The target is the Se/S carrier protein-like domain-containing protein of Geotoga petraea, or possibly one domain of it: MKTTLDLDSVLIIKNYKLISIKKMLDKKGIFSKIYPAPKSILESCAPIITFCSEDAKKIETELNQTAIDFEIEKLEFDIIQELLKK

The starting antibody Fv, with heavy (HC) and light (LC) chains each numbered sequentially: VH: EVQLVESGGGVVQPGGSLRLSCAASGFKSSFSRMHWVRQAPGKGLEWVSVISRSSGTPYYADSVKGRFSISRDDSKNSLYLQMNSLRTEDTALYYCAKRTLPSPGPDGDVSPMLDVWGQGTTVTVSS VL: QSVLTQPPSASGTPGQRVTISCSGSSSKIVDSDINWYQQLPGTAPKLLIYSNNYRQSGVPDRFSGSKSGTSASLAISGLQSEDEADYYCAARLIRNPYVFGGGTKLTVL

All structures and changes in binding described here are computed predictions, not measurements.

The first variant has phenylalanine in place of LC Asp33, which forms a salt bridge with target Lys14, and threonine in place of LC Arg92, which hydrogen-bonds to target Asn64 and rests against Phe70. Predicted affinity decreases sharply, and the starting design is retained. No reliable arrangement of the complex emerges, but removing two polar links at once is a plausible cause.

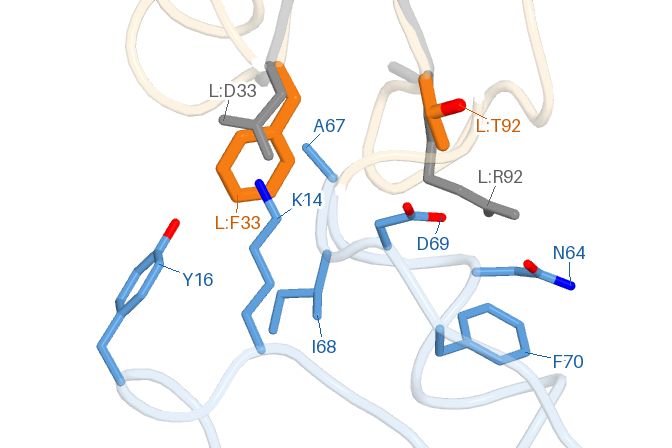
LC Phe33 and Thr92 overlaid on the earlier pose near target Lys14, Asn64 and Phe70, with old side chains gray, new ones orange and target residues blue. These views use one predicted model apiece and draw its polar contacts as dashes; the text goes by what most predictions agree on, which may be fewer bonds.

Leucine in place of LC Arg92 is paired with glutamate in place of HC Asp109, another salt-bridge partner of target Lys14. This variant ranks lower than the start. Its placement is too uncertain to assign contacts, although leucine cannot supply arginine's side-chain hydrogen bond.

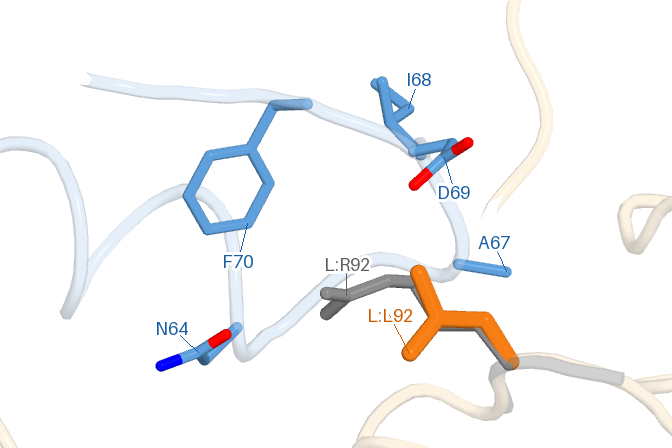
LC Leu92 overlaid on the earlier pose beside target Asn64 and Phe70.

Phenylalanine goes in place of both HC Gly56, which has no persistent contact, and HC Pro112, which lies against target Asp69. The predicted gain is large, making this the best design so far. HC Phe56 meets target Ser53, Ala56 and Ile72 through Lys74, while HC Phe112 covers target Ile12, Ile13 and Asp69 through Glu71. The rings probably bury surface that the smaller residues leave exposed, though their contributions cannot be separated.

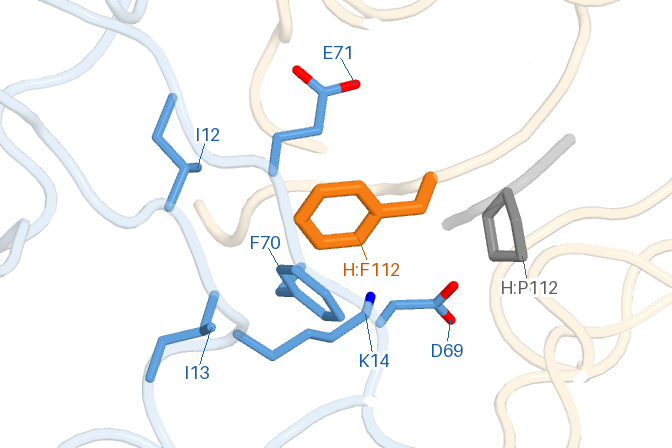
Phenylalanine in place of HC Pro112, among target Ile12, Ile13 and Asp69 through Glu71.

With both rings carried forward, valine is tried in place of HC Leu101, which grazes target Lys39, Ile41 and Glu43, and glutamine in place of LC Arg92, which now engages target Asn64 and Ala67 through Phe70. The calculation disfavors the pair. Valine remains peripheral, and glutamine keeps only a hydrogen bond to the target Ile68 backbone, suggesting that arginine's reach matters.

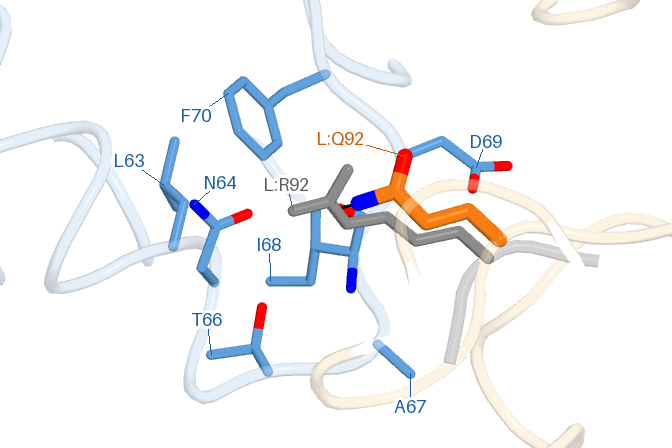
Glutamine in place of LC Arg92, near target Asn64, Ile68 and Phe70.

Arginine in place of HC Ser52, which skims target Ile72 and Glu73, accompanies leucine in place of LC Ile94, which lies along target Gln65, Thr66 and Ala67. Predicted affinity decreases. The arginine forms a salt bridge with target Glu60, but leucine misses Ala67, and HC Arg53 and Ser54 lose hydrogen bonds to the target. These losses may outweigh the added charge pair.

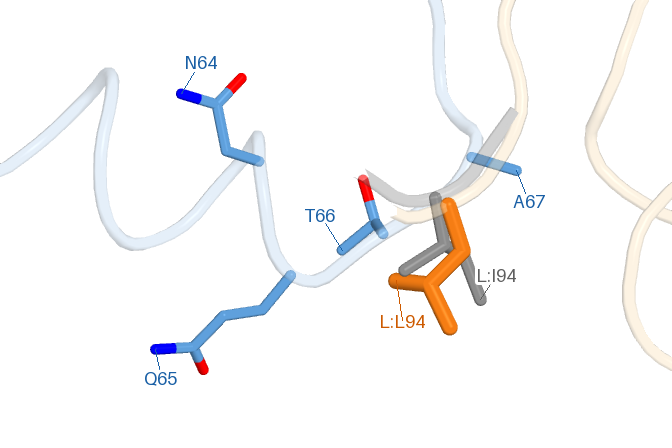
Leucine in place of LC Ile94, beside target Gln65, Thr66 and Ala67.

The next variant has proline in place of HC Arg33, which bonds to target Glu71 and the Phe70 backbone, and phenylalanine in place of HC Tyr59, which hydrogen-bonds to target Asn64. It ranks about level and is not adopted. The new residues still touch target Glu71 and Asn64, respectively, without those bonds. Gains elsewhere, including HC Phe112 against target Lys14, may compensate.

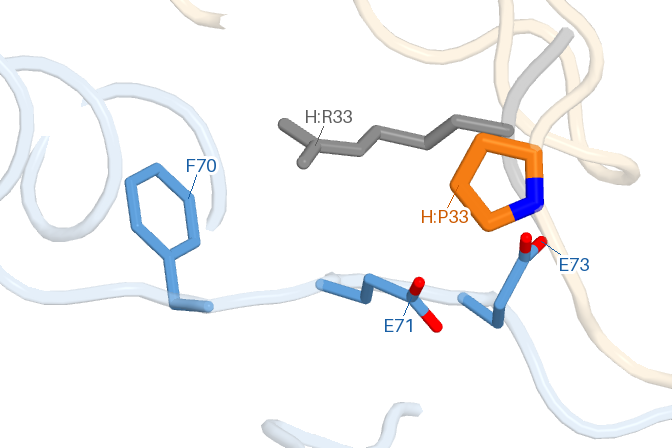
Proline in place of HC Arg33, near target Phe70, Glu71 and Glu73.

Arginine is put in place of HC Phe56, the ring against target Ala56 and Ile72 through Lys74, and tyrosine in place of HC Asp109, which touches target Lys14 and bonds to the Asn15 backbone. A large predicted loss follows. The complex cannot be modelled dependably, so the explanation is tentative: a charge may fit the ring's site poorly, and tyrosine removes an acid beside a lysine.

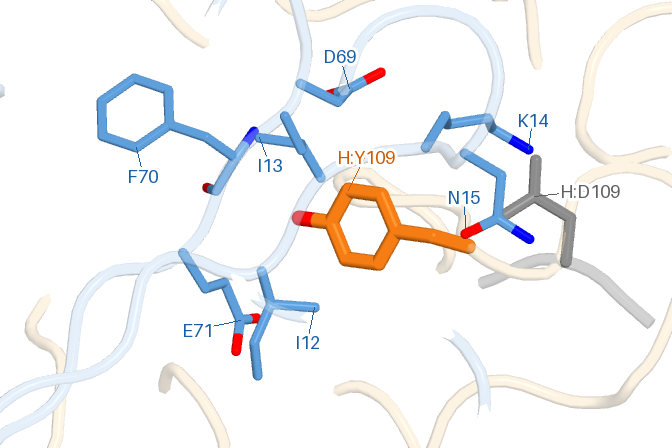
HC Tyr109 overlaid on the earlier pose near target Lys14 and Asn15.

Tyrosines stand in place of HC Arg53 and HC Arg99, which form salt bridges with target Glu76 and Glu71, respectively. The swaps are predicted to destabilize the complex. HC Tyr53 leans on target Glu73 and HC Tyr99 hydrogen-bonds to target Glu71, but both salt bridges disappear. This acidic surface probably prefers a positive charge at one or both positions.

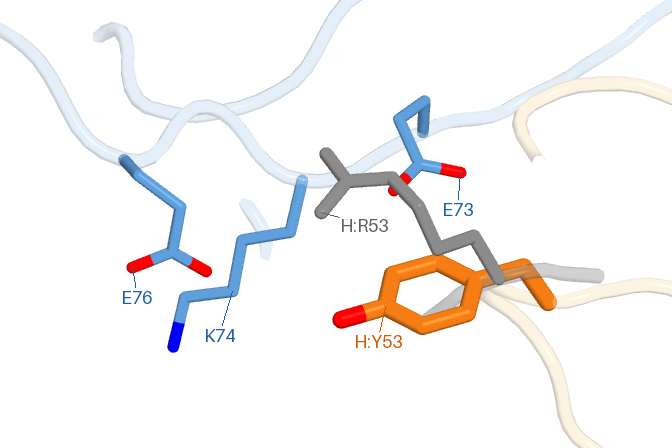
Tyrosine in place of HC Arg53, beside target Glu73, Lys74 and Glu76.

Histidine in place of HC Ser54, a hydrogen-bond partner of target Glu73 and Lys74, comes with isoleucine in place of HC Phe112, which spans target Ile12, Ile13 and Asp69 through Glu71. The variant ranks lower. Histidine finds new contacts, including a bond to target Ser9, but isoleucine reaches only target Asp69, and HC Arg53 loses polar links. Either lost packing or a disturbed neighbor could be responsible.

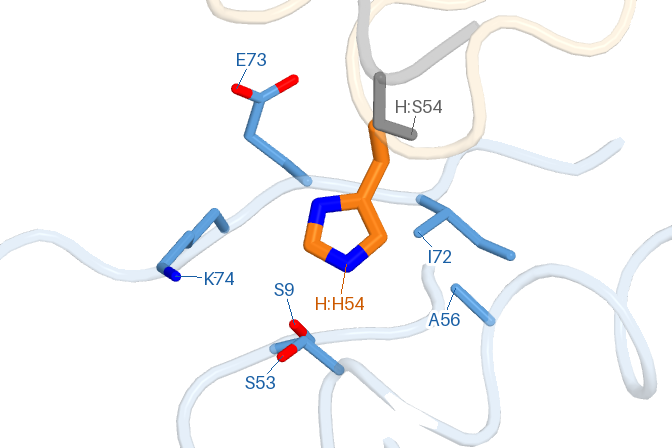
HC His54 near target Ser9, Ile72 and Lys74, with the old binder overlaid on the new pose.

Valine in place of the same HC Phe112 is combined with glutamine in place of LC Arg95, whose backbone bonds to that of target Asn64. The result is a predicted loss. Glutamine preserves the backbone bond, whereas valine only brushes target Asp69. As with isoleucine, a smaller branched side chain seems unable to fill the ring's space.

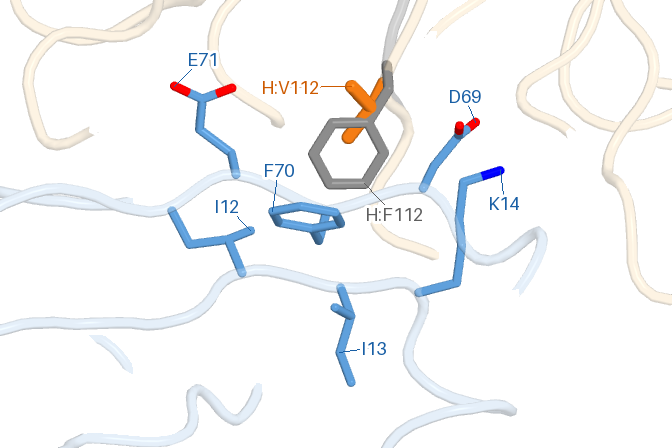
Valine in place of HC Phe112, with target Ile12, Ile13 and Asp69 through Glu71.

Valine in place of the lightly contacting HC Leu101 returns, now with leucine in place of HC Pro102, which sits against target Leu42. Predicted affinity increases, and both swaps are kept. HC Val101 meets target Glu71, while HC Leu102 makes no lasting contact. HC Arg99 gains a salt bridge to target Asp69 and a bond to the Phe70 backbone, so the benefit may come from the loop settling differently.

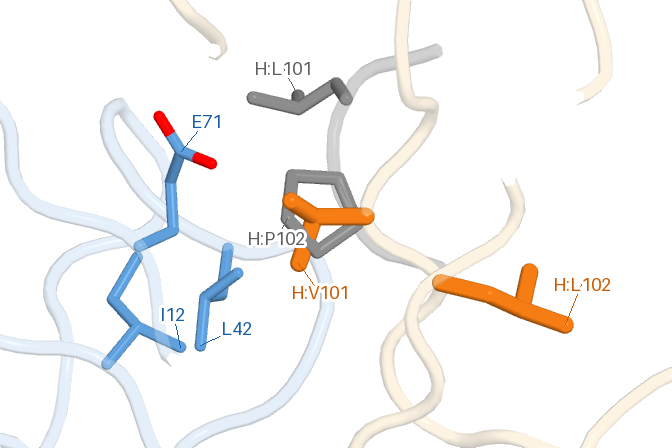
HC Val101 and Leu102 with target Ile12, Leu42 and Glu71, the old binder overlaid on the new pose.

Glycine goes in place of HC Ser32 and tyrosine in place of LC Ser32; the serines only graze target Glu71 and Ala67, respectively. The variant ranks higher and becomes the best design so far. Tyrosine settles against target Ala67, while glycine makes little contact. HC Lys28 gains a salt bridge to target Glu43 as LC Asp33 loses its bridge to target Lys14. Added packing or greater backbone freedom could underlie the result.

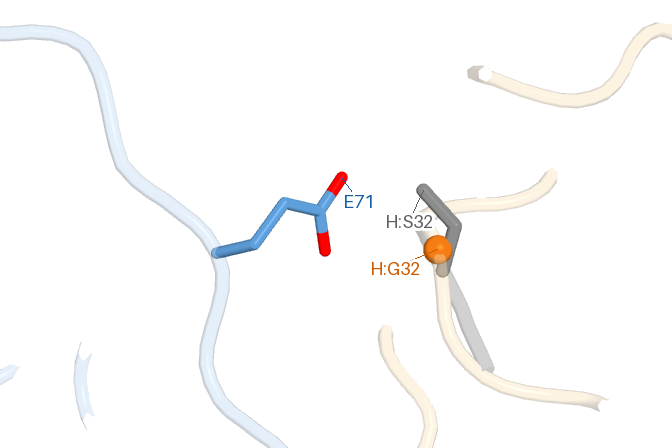
Glycine in place of HC Ser32, near target Glu71.

Aspartate in place of HC Pro106 and asparagine in place of HC Gly108 alter two loop residues with no lasting hold on the target. The pair is disfavored by the calculation. Neither new residue engages the target, and contacts elsewhere are both gained and lost, leaving no clear explanation.

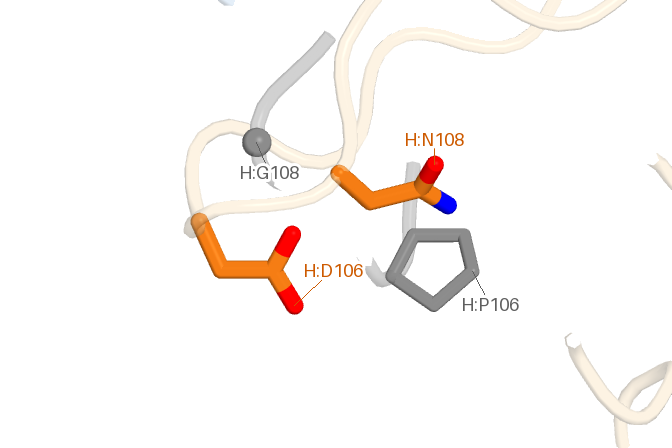
HC Asp106 and Asn108, with no target residue near enough to draw.

Phenylalanine in place of HC Ser29, which lacks a persistent contact, joins serine in place of LC Ile94, which covers target Gln65 through Ala67. Predicted affinity decreases. The ring finds no partner, and serine bonds to the target Gln65 backbone and touches Thr66 but misses Ala67. Leucine also misses Ala67, so isoleucine's shape may suit this loop.

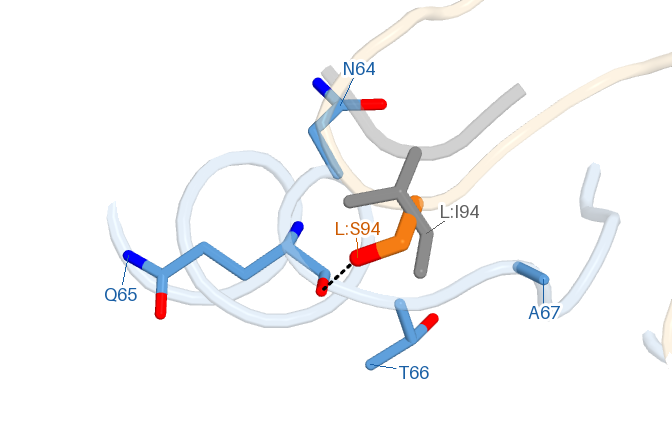
Serine in place of LC Ile94, beside target Gln65, Thr66 and Ala67.

Threonine is tried in place of HC Ser54, now resting on target Glu73, with asparagine in place of the unengaged HC Gly108. Predicted affinity is essentially unchanged, and neither swap is kept. Threonine bonds to the target backbone from Ile72 to Lys74, and asparagine brushes target Asn15. The loss of HC Val110's backbone bond to target Lys14 may offset these additions.

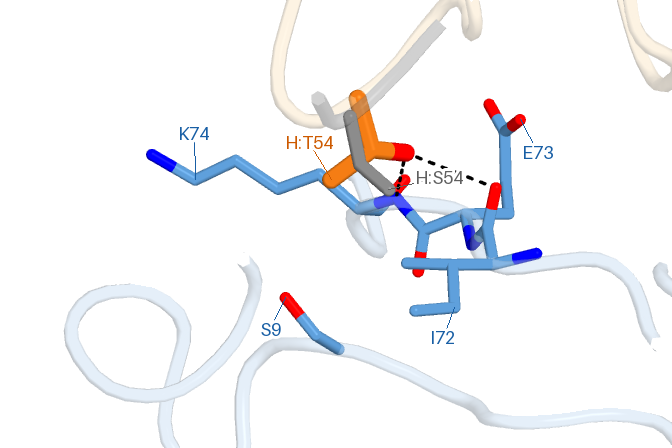
Threonine in place of HC Ser54, near target Ile72, Glu73 and Lys74.

Another variant has tyrosine in place of HC Val101, which touches target Glu71, and histidine in place of LC Arg95, which bonds to target Asn64 and Gln65. It is predicted to destabilize the complex. Tyrosine additionally reaches target Ile12 and Leu42 but may crowd its neighbors, since HC Phe31 and Arg99 lose packing. Histidine keeps the backbone bond to target Asn64 but gives up the bond to Gln65, another possible cost.

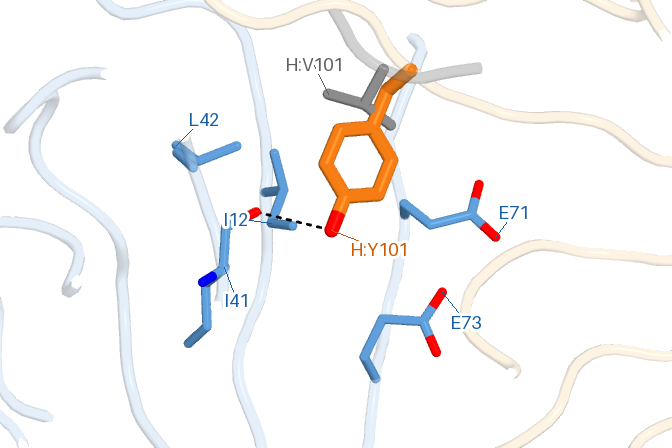
Tyrosine in place of HC Val101, among target Ile12, Leu42 and Glu71.

Serine in place of HC Arg53, now paired with target Glu73 and Glu76, accompanies asparagine in place of HC Gly108. The ranking hardly moves, and the best design so far stands. Asparagine stays clear of the target, while serine bonds to target Glu73 and the Ile72 backbone, perhaps making up for the salt bridges.

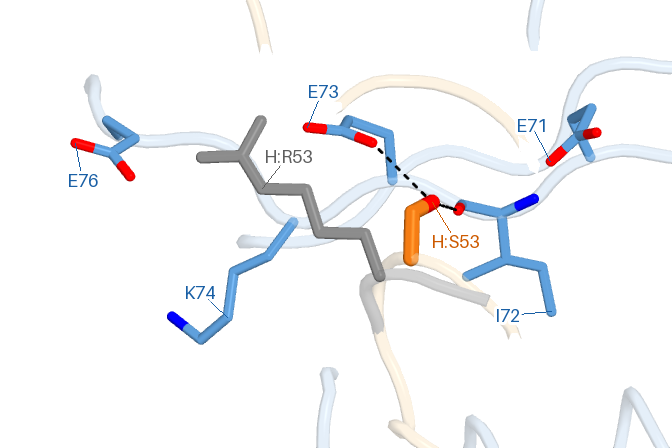
Serine in place of HC Arg53, near target Ile72, Glu73 and Glu76.

Proline in place of that same HC Arg53 is paired with leucine in place of HC Arg99, which bridges target Asp69 and Glu71 and bonds to the Phe70 backbone. The variant ranks far lower. Proline rests on target Ile72, and leucine scarcely reaches target Glu71. Because serine is tolerated at HC position 53, losing the HC Arg99 charge is a likely cause, though proline may also distort its loop.

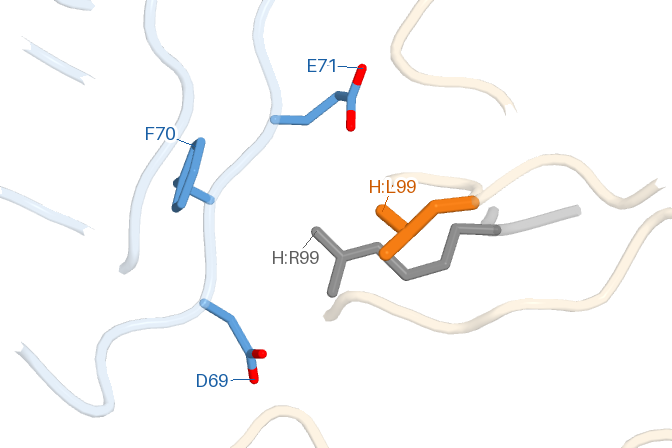
Leucine in place of HC Arg99, beside target Asp69, Phe70 and Glu71.

The best design overall carries HC Gly32, Phe56, Val101, Leu102 and Phe112 with LC Tyr32, and ranks far higher than the start: VH: EVQLVESGGGVVQPGGSLRLSCAASGFKSSFGRMHWVRQAPGKGLEWVSVISRSSFTPYYADSVKGRFSISRDDSKNSLYLQMNSLRTEDTALYYCAKRTVLSPGPDGDVSFMLDVWGQGTTVTVSS VL: QSVLTQPPSASGTPGQRVTISCSGSSSKIVDYDINWYQQLPGTAPKLLIYSNNYRQSGVPDRFSGSKSGTSASLAISGLQSEDEADYYCAARLIRNPYVFGGGTKLTVL

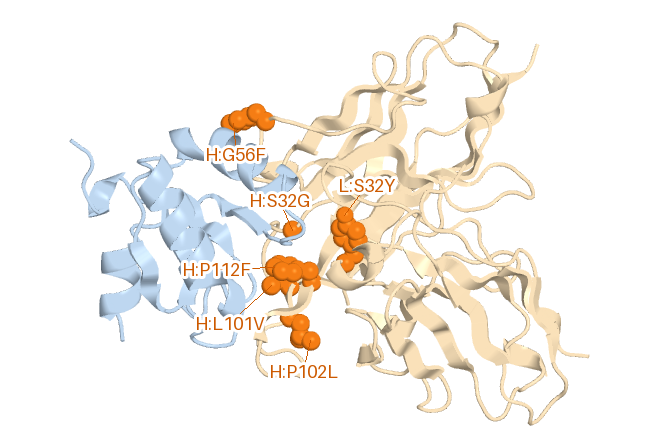
The whole final complex, with the target pale blue, the binder pale orange and side chains that differ from the start as orange spheres.

The predictions favor a binder centered on target Asp69 through Glu71, with arginine at HC 99 to pair with both acids and phenylalanine at HC 112 to reach across to target Ile12. Along target Leu63 through Ile68, they favor a long hydrogen-bond donor, arginine, at LC 92 and isoleucine at LC 94. Aspartate at HC 109 appears to suit target Lys14 and Asn15. HC Phe56, HC Val101 with Leu102, and HC Gly32 with LC Tyr32 are favored as parts of paired swaps, so their individual worth is uncertain; HC Phe56 and Leu102 are not among the contacts in the final model.

HC positions 33, 53, 54 and 59 tolerate some substitution without predicted benefit. The calculation disfavors variants that shrink HC Phe112, neutralize HC Arg99 or LC Arg92, or replace LC Ile94, even when they add hydrogen bonds or salt bridges elsewhere.